# Mutational analysis of a minibinder against a SecB-like chaperone

The site on this SecB-like chaperone from Corynebacterium poses a mixed chemical problem. It combines a strand whose side chains alternate between polar and hydrophobic with helices bearing aromatic, aliphatic and charged groups. A binder must make up for the water it displaces from both.

Target sequence, possibly one domain of the protein: MAINCAPQDELRVQAGRIAGNANLRDIRLTQSDVRLHFVPNPTASLSVELDISPEAEIAPAIGDSAGLLLVSCGFSVTISSDAEDVTDSVATLQSEFTAAFTHTLFDEASDEELEAFANTTGLFALYPYAREYISDCTRRLGLPTLVLDLFKP

Starting 85-residue minibinder: KRRKKHARIKITFDGGDIEAAIEALFFLAFFVFQSRREDDPERFKRAILRFVRFLRERFGLKYVDKFEVTIDDDGNIDITVVFRN

Backbone model:
């Protein structure tokens, strides 16, 4: 997919200074809560809300003299129905993924550089894992395929 | 006590195709974070609208029925998009 990027040379240079020296060491799911609250009417319109919240922090090194840069990102999905005046969501899928980087310059990074790193390099490292996880969860909740099961003997 | 910044994106598709909606949500969220570097809120909103129109074409939808973008004082972003056939 071709994505039109905004003009961002200065911001990319800031993120690039840190990203050029960062080495990704680990990605893992650090929290998950997946709930199907009710089975929606097959003909109802559904809406989906995604909340993405990346955050970076520096953690003490484990087995290495350099510190670790951790990027944690919440990926929270809420699925709602417009059928009837229902106050509860159809489903909620909360997840948190964490990426760990080693970096020789973490101690010199400003809060602004860390935030830029989280919103770019960190988030982009986590994004494919979260997308696959949420897609898998949605399929396991059966939301689109429940209609197909009703029409198959 | 630094608050997390986030982007909150809501998409509605006619017919309830949830897999398409989730795919569109992830593409739009990715673009929003790529574009977050814009200092000018109006250029940012216009860039998002152009990308929403790209998504409409990708998913074969006739028009965008609703498009709202708000940015609060903390820099949190809320986007609502409704696609119709």
């Amino acid at each position: 997919m071709a994505i039109n990027c905004a003009p961002q040379d200065e911001l990319r240079v800031q993120a690039g200074r840190i990203a050029g020296n960062a080495n990704l060491r680990d990605i893992r799911l650090t929290q998950s809560d997946v709930r199907l609250h009710f089975v929606p009417n097959p003909t109802a319109s559904l809406s989906v809300e995604l909340d993405i919240s990346p955050e970076a922090e520096i953690a003490p090194a484990i087995g290495d003299s350099a510190g670790l840069l951790l990027v944690s990102c919440g990926f929270s999905v809420t699925i709602s129905s417009d059928a009837e005046d229902v106050t509860d969501s159809v489903a909620t899928l909360q997840s948190e993924f964490t990426a760990a980087f080693t970096h020789t310059l973490f101690d010199e990074a400003s809060d602004e550089e860390l935030e830029a790193f989280a919103n770019t390099t960190g988030l982009f490292a986590l994004y494919p894992y979260a997308r696959e996880y949420i897609s898998d969860c949605t399929r396991r909740l059966g939301l689109p395929t429940l209609v197909l099961d009703l029409f198959k003997p | 006590k630094r608050r997390k910044k986030h982007a909150r994106i809501k998409i509605t598709f006619d017919g309830g195709d949830i897999e398409a909606a989730i795919e569109a949500l992830f593409f739009l969220a990715f673009f929003v974070f790529q574009s977050r570097r814009e200092d000018d809120p109006e250029r940012f909103k216009r860039a998002i609208l152009r990308f929403v129109r790209f998504l409409r074409e990708r998913f074969g939808l006739k028009y965008v029925d609703k498009f709202e973008v708000t940015i609060d004082d903390d820099g949190n972003i809320d986007i609502t998009v409704v696609f119709r056939n």

All structures and binding effects described here are predicted by computation, and none is measured in the laboratory. Each variant is compared with the parent sequence, the best design up to that point. Mutations always refer to the binder.

## R8L+F51L

R8, on the binder's first strand, forms salt bridges with target E49 and D51, while F51, on its second helix, touches target I3. The variant ranks lower and is discarded. L51 still reaches I3, but L8 only grazes the target strand. The lost charge pairing is the likely cause, although the mutations are not tested separately.

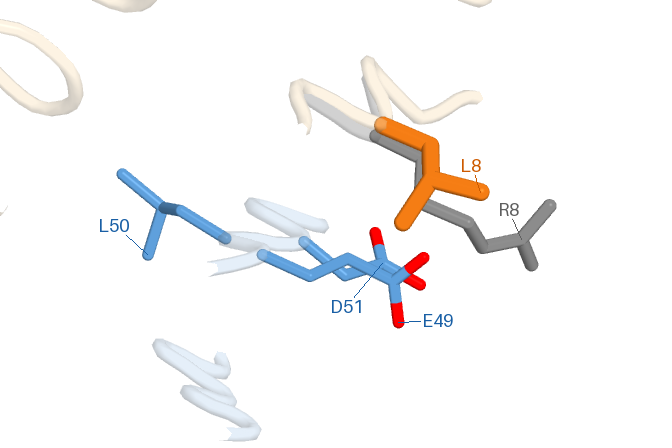
R8L beside target E49, L50 and D51, with the old side chain gray, the new one orange and target residues blue. In every panel, a dashed line is a polar contact in that particular model; a bond that most other predictions lack is treated as absent in the text.

## R2H+L25V

Binder loop residue R2 only brushes target D111, whereas L25, on the first helix, lies against target V48, E49 and L50. The predicted effect is positive, and both mutations enter the parent sequence. H2 has no persistent contact, V25 keeps V48 and L50, and binder T12 now meets target S47. The shorter valine may let the binder settle closer, but its share of the gain is not isolated.

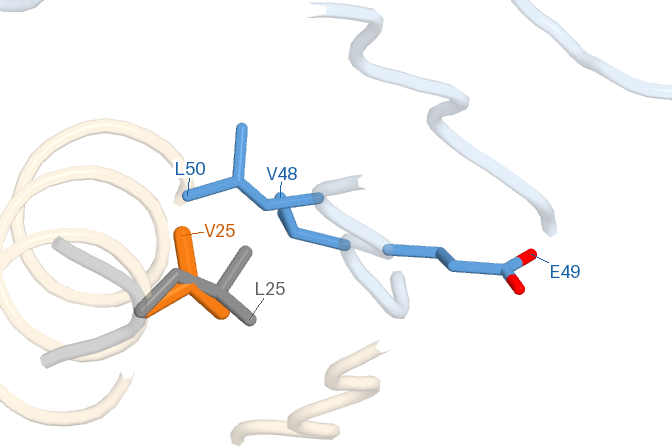
L25V with target V48, E49 and L50.

## G16K+A20V

Binder G16 sits in a loop that skims target A44 and L46, and A20, on the first helix, has no lasting target contact. The modelled interaction gets weaker, so neither mutation is kept. Neither new side chain engages the target, leaving the contacts uninformative. The loop may need glycine's flexibility.

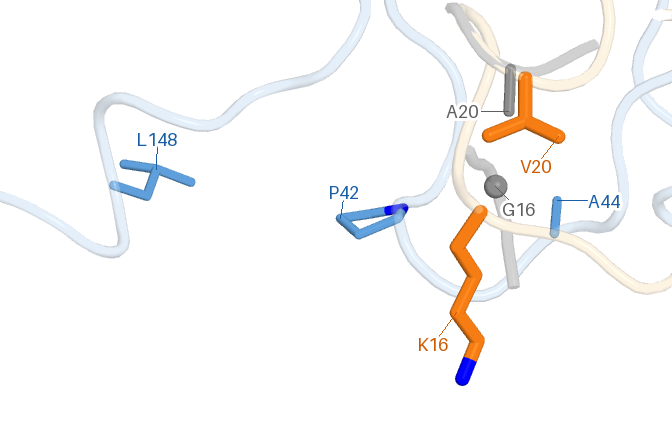
G16K+A20V with target P42, A44 and L148.

## K4N

K4, in the binder's N-terminal loop, forms a salt bridge with target E55. The ranking is essentially unchanged, and K4 stays. N4 hardly reaches E55, and binder H6 no longer rests on target D51. This peripheral ion pair seems to add little, perhaps because water competes for both charges.

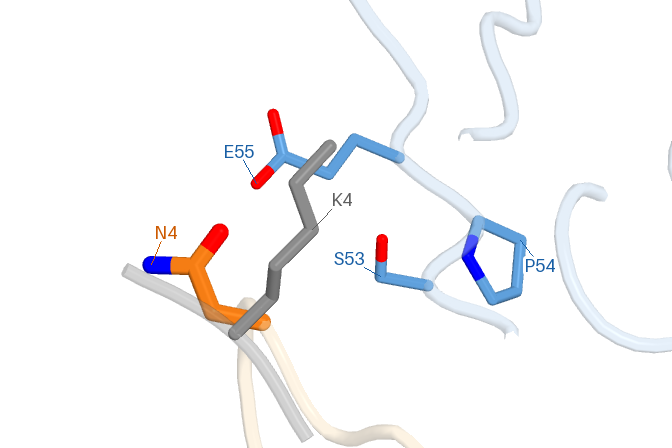
K4N with target S53, P54 and E55.

## I18K+F59Q

I18, on the binder's first helix, nestles among target L46, V48, I79, T138, L143 and P144, while F59 has no steady partner on the target. This variant ranks far lower and is dropped. K18 hydrogen-bonds to the backbone of target P42 and A44, retaining only L46 and P144 from the original cluster. Q59 remains uninvolved. Placing a charge in a hydrophobic patch probably explains the loss, though F59Q could also disturb the binder's fold.

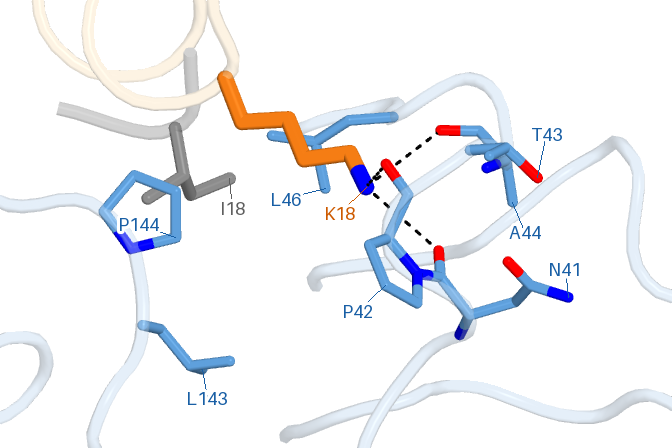
I18K with target residues including P42, A44, L46, L143 and P144.

## I22V+E23P

On the binder's first helix, I22 contacts target V48, I134 and T138, and E23 pairs with target R131. The predicted effect is strongly negative, and the parent sequence stands. No reliable binding arrangement emerges, so new contacts cannot be assigned. Proline lacks the backbone NH that a helix needs and is a plausible cause, but the valine may contribute.

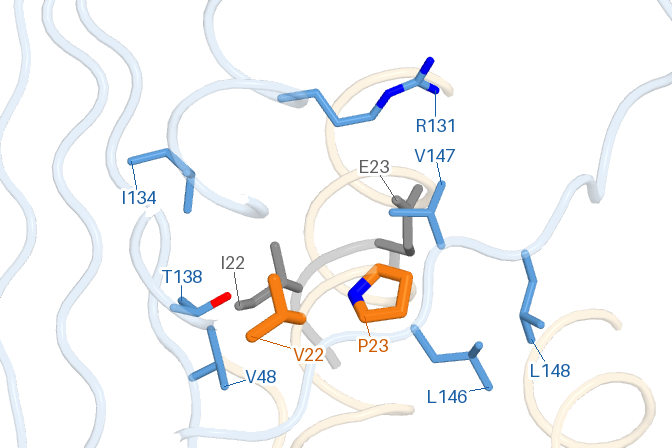
I22V+E23P with target residues including V48, R131, I134 and T138.

## R58V

R58, on the binder's second helix, makes no sustained target contact. The predicted effect is neutral, and the mutation is not retained. V58 is equally uninvolved. The salt bridge from binder K4 to target E55 disappears, again suggesting that it is dispensable.

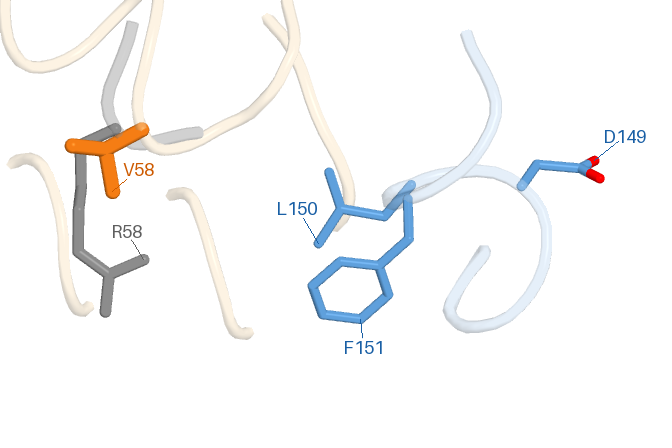
R58V with target D149, L150 and F151.

## F26V

F26 projects from the binder's first helix into a pocket formed by target L50, F75, Y127, A130, R131 and I134. The modelled interaction gets much weaker, and F26 is kept. V26 reaches only L50 and Y127. Because this is a single mutation, the loss belongs to position 26, most likely because valine leaves much of the pocket empty.

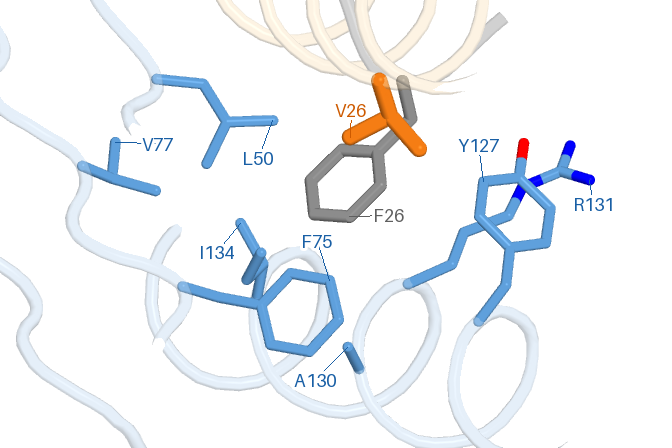
F26V with target L50, F75, V77, Y127, A130, R131 and I134.

## F30L

One helical turn further along, binder F30 rests against target F124 and Y127. The variant ranks higher and becomes the parent sequence. L30 holds both contacts and adds target L123, while binder H2 picks up target E57. A flexible aliphatic side chain may fit between these aromatic groups better than a rigid ring.

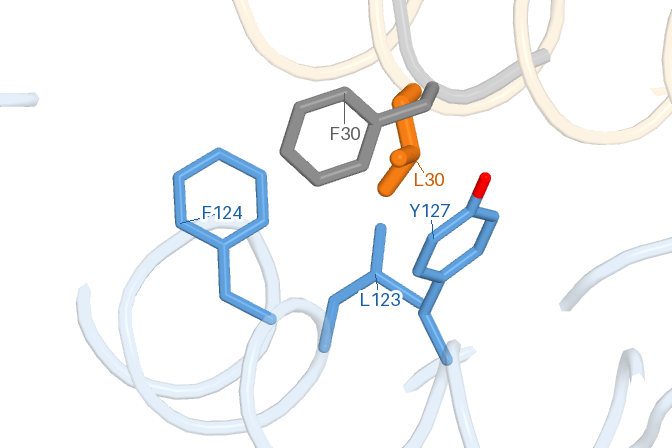
F30L with target L123, F124 and Y127.

## A7I+F26Y

Binder A7 pairs through its backbone with target I52, and F26 occupies the pocket between the target's strand and helix. The pair has a large negative predicted effect and is rejected. I7 preserves the backbone bond, but Y26 keeps only target Y127 and R131, losing L50, F75, A130 and I134. The nonpolar pocket probably accommodates a hydroxyl poorly, although a cost from A7I cannot be excluded.

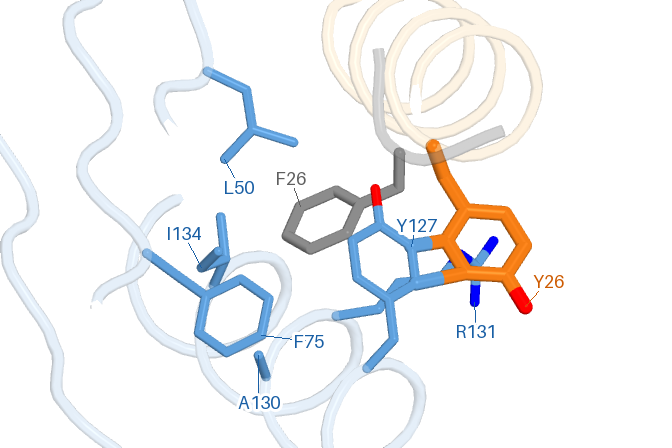
F26Y with target L50, F75, Y127, A130, R131 and I134.

## H6S+R37Y

H6, on the binder's first strand, hydrogen-bonds to target D51 and touches S53, while loop residue R37 lies against target Q8 and L11. The variant ranks lower and is set aside. S6 keeps S53 but loses the hydrogen bond, and Y37 moves to target P7. Binder I18 and F26 also lose some packing. Either mutation could be responsible.

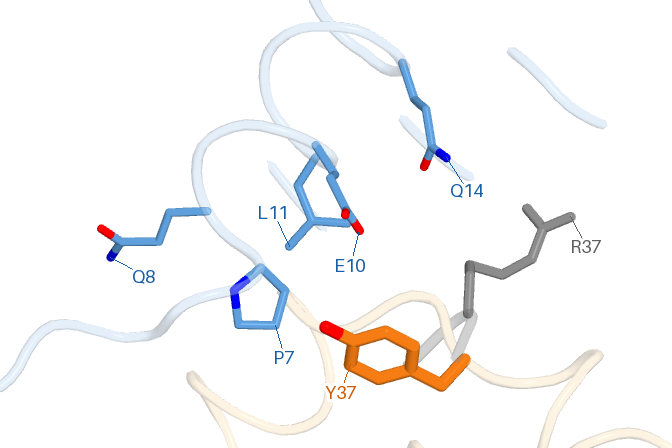
R37Y with target P7, Q8, E10, L11 and Q14.

## I9V

Binder I9 forms a backbone hydrogen bond with target L50 in the paired strands. With valine the modelled interaction gets weaker, so isoleucine stays. The bond persists, and only the distant contact between binder H2 and target E57 is lost, so the contacts offer no clear explanation. The missing methyl group may support packing within the binder.

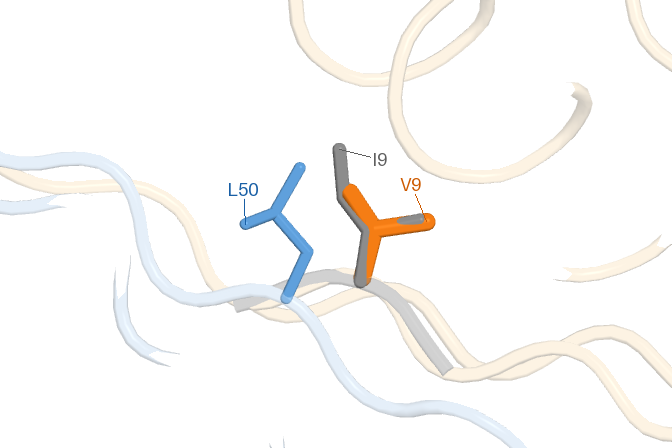
I9V with target L50.

## F26G+S35F

Binder F26 fills the pocket lined by target L50, F75 and I134, while S35, later in the same helix, has no stable target contact. The variant ranks far lower and is not carried forward. G26 only skims target L50 and Y127, F35 grazes target R12, and the binder shifts. A salt bridge from binder E23 to target R131 does not compensate. An emptied pocket is the likely cause, in line with F26V.

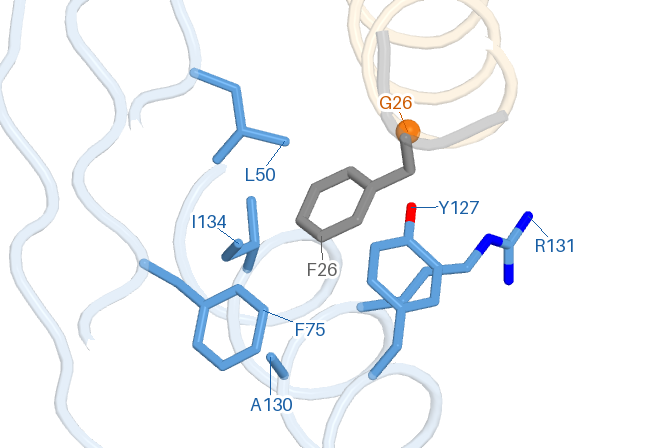
F26G with target L50, F75, Y127, A130, R131 and I134.

## I22Q

Binder I22 sits against target V48, I134 and T138. The predicted effect is negative, leaving the parent sequence in place. Q22 keeps V48 and T138 and hydrogen-bonds to the latter, but loses I134. The new bond apparently does not repay the lost hydrophobic contact and the cost of desolvating an amide.

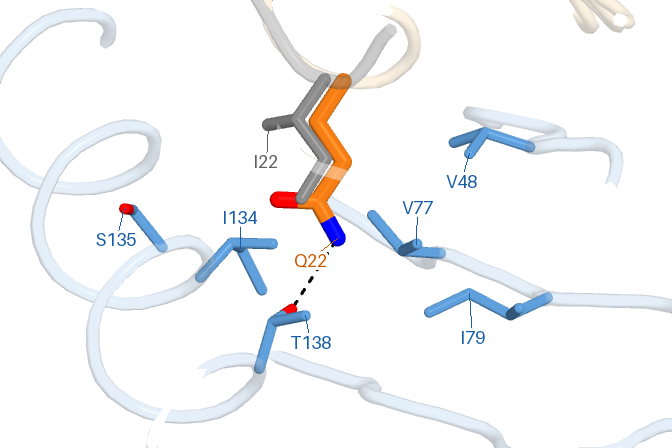
I22Q with target residues including V48, I134 and T138.

## D73E

D73 lies in a binder loop with no regular target contact. The variant ranks about the same and is not adopted. E73 also stays clear of the target, as expected for a conservative exchange away from the interface. Elsewhere, binder I18 gains target L143 and binder H2 loses target E57.

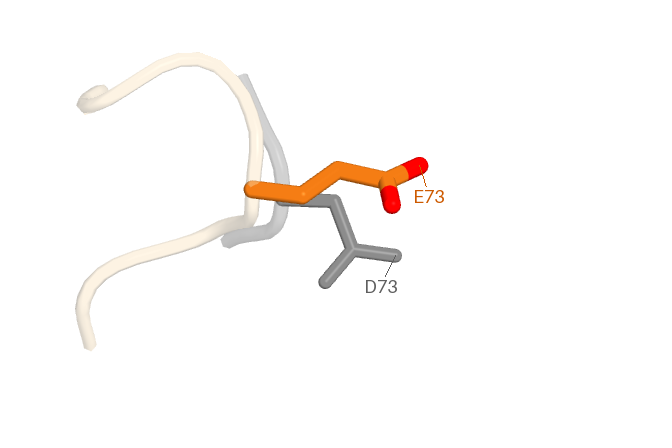
D73E, with no target residue close enough to draw.

## A7V+A29G

Both binder alanines meet target I52, A7 through a backbone hydrogen bond and A29 by packing from the first helix. The modelled interaction gets stronger, and both mutations are kept. V7 maintains the bond, while G29 only lightly touches target I52 and Y127. The binder shifts: its H6 releases target D51 and S53, its F13 gains a backbone bond to target L46, and its F26 backbone bonds to target Y127. Valine's preference for strands and the room left by glycine may together extend the strand pairing, but neither mutation is tested alone.

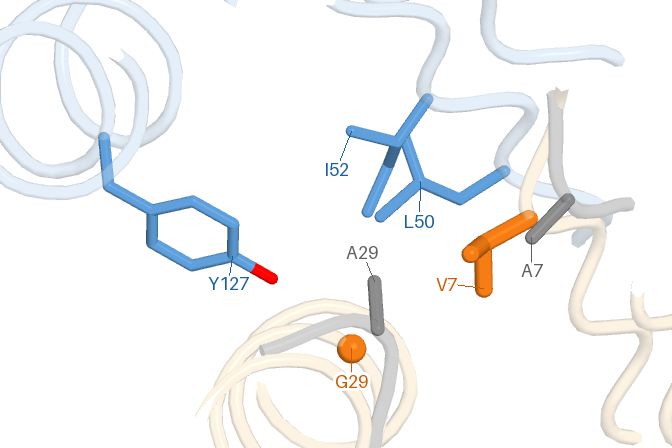
A7V+A29G with target L50, I52 and Y127.

## R2H+A7V+L25V+A29G+F30L

The best design overall carries these five mutations and ranks far higher than the starting design, with a confidently predicted interface.

Final sequence: KHRKKHVRIKITFDGGDIEAAIEAVFFLGLFVFQSRREDDPERFKRAILRFVRFLRERFGLKYVDKFEVTIDDDGNIDITVVFRN

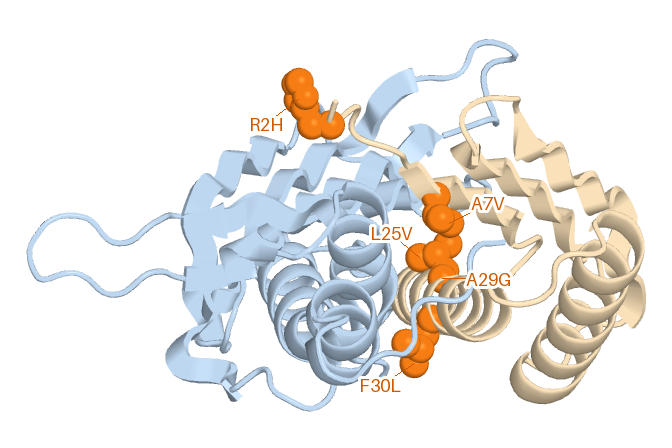
The final complex, with the target pale blue, the binder pale orange and side chains that differ from the start as orange spheres.

The predictions favor a binder that pairs a strand with the target's strand and lays a hydrophobic helix face alongside it. Binder V7, I9, I11 and F13 bond through their backbones to target I52, L50, V48 and L46, respectively. On this binder strand, isoleucine is preferred to valine at position 9, and arginine at position 8 appears to suit the acidic target E49 and D51.

On the binder helix, the clearest preference is for phenylalanine at position 26, supported by nonpolar isoleucines at 18 and 22. Leucine is favored over phenylalanine at 30. The smaller V25 and G29 also appear suitable, though each arrives with a second mutation. Binder F33 covers target I52, P54, N119, L123 and F124, but is never varied.

The predictions argue against shrinking or hydroxylating binder F26, placing charged or polar groups at 18 or 22, and putting proline in the interface helix. New hydrogen bonds do not make up for lost hydrophobic packing in these variants, and the mutations tried at the peripheral binder positions 4, 58 and 73 offer no predicted gain.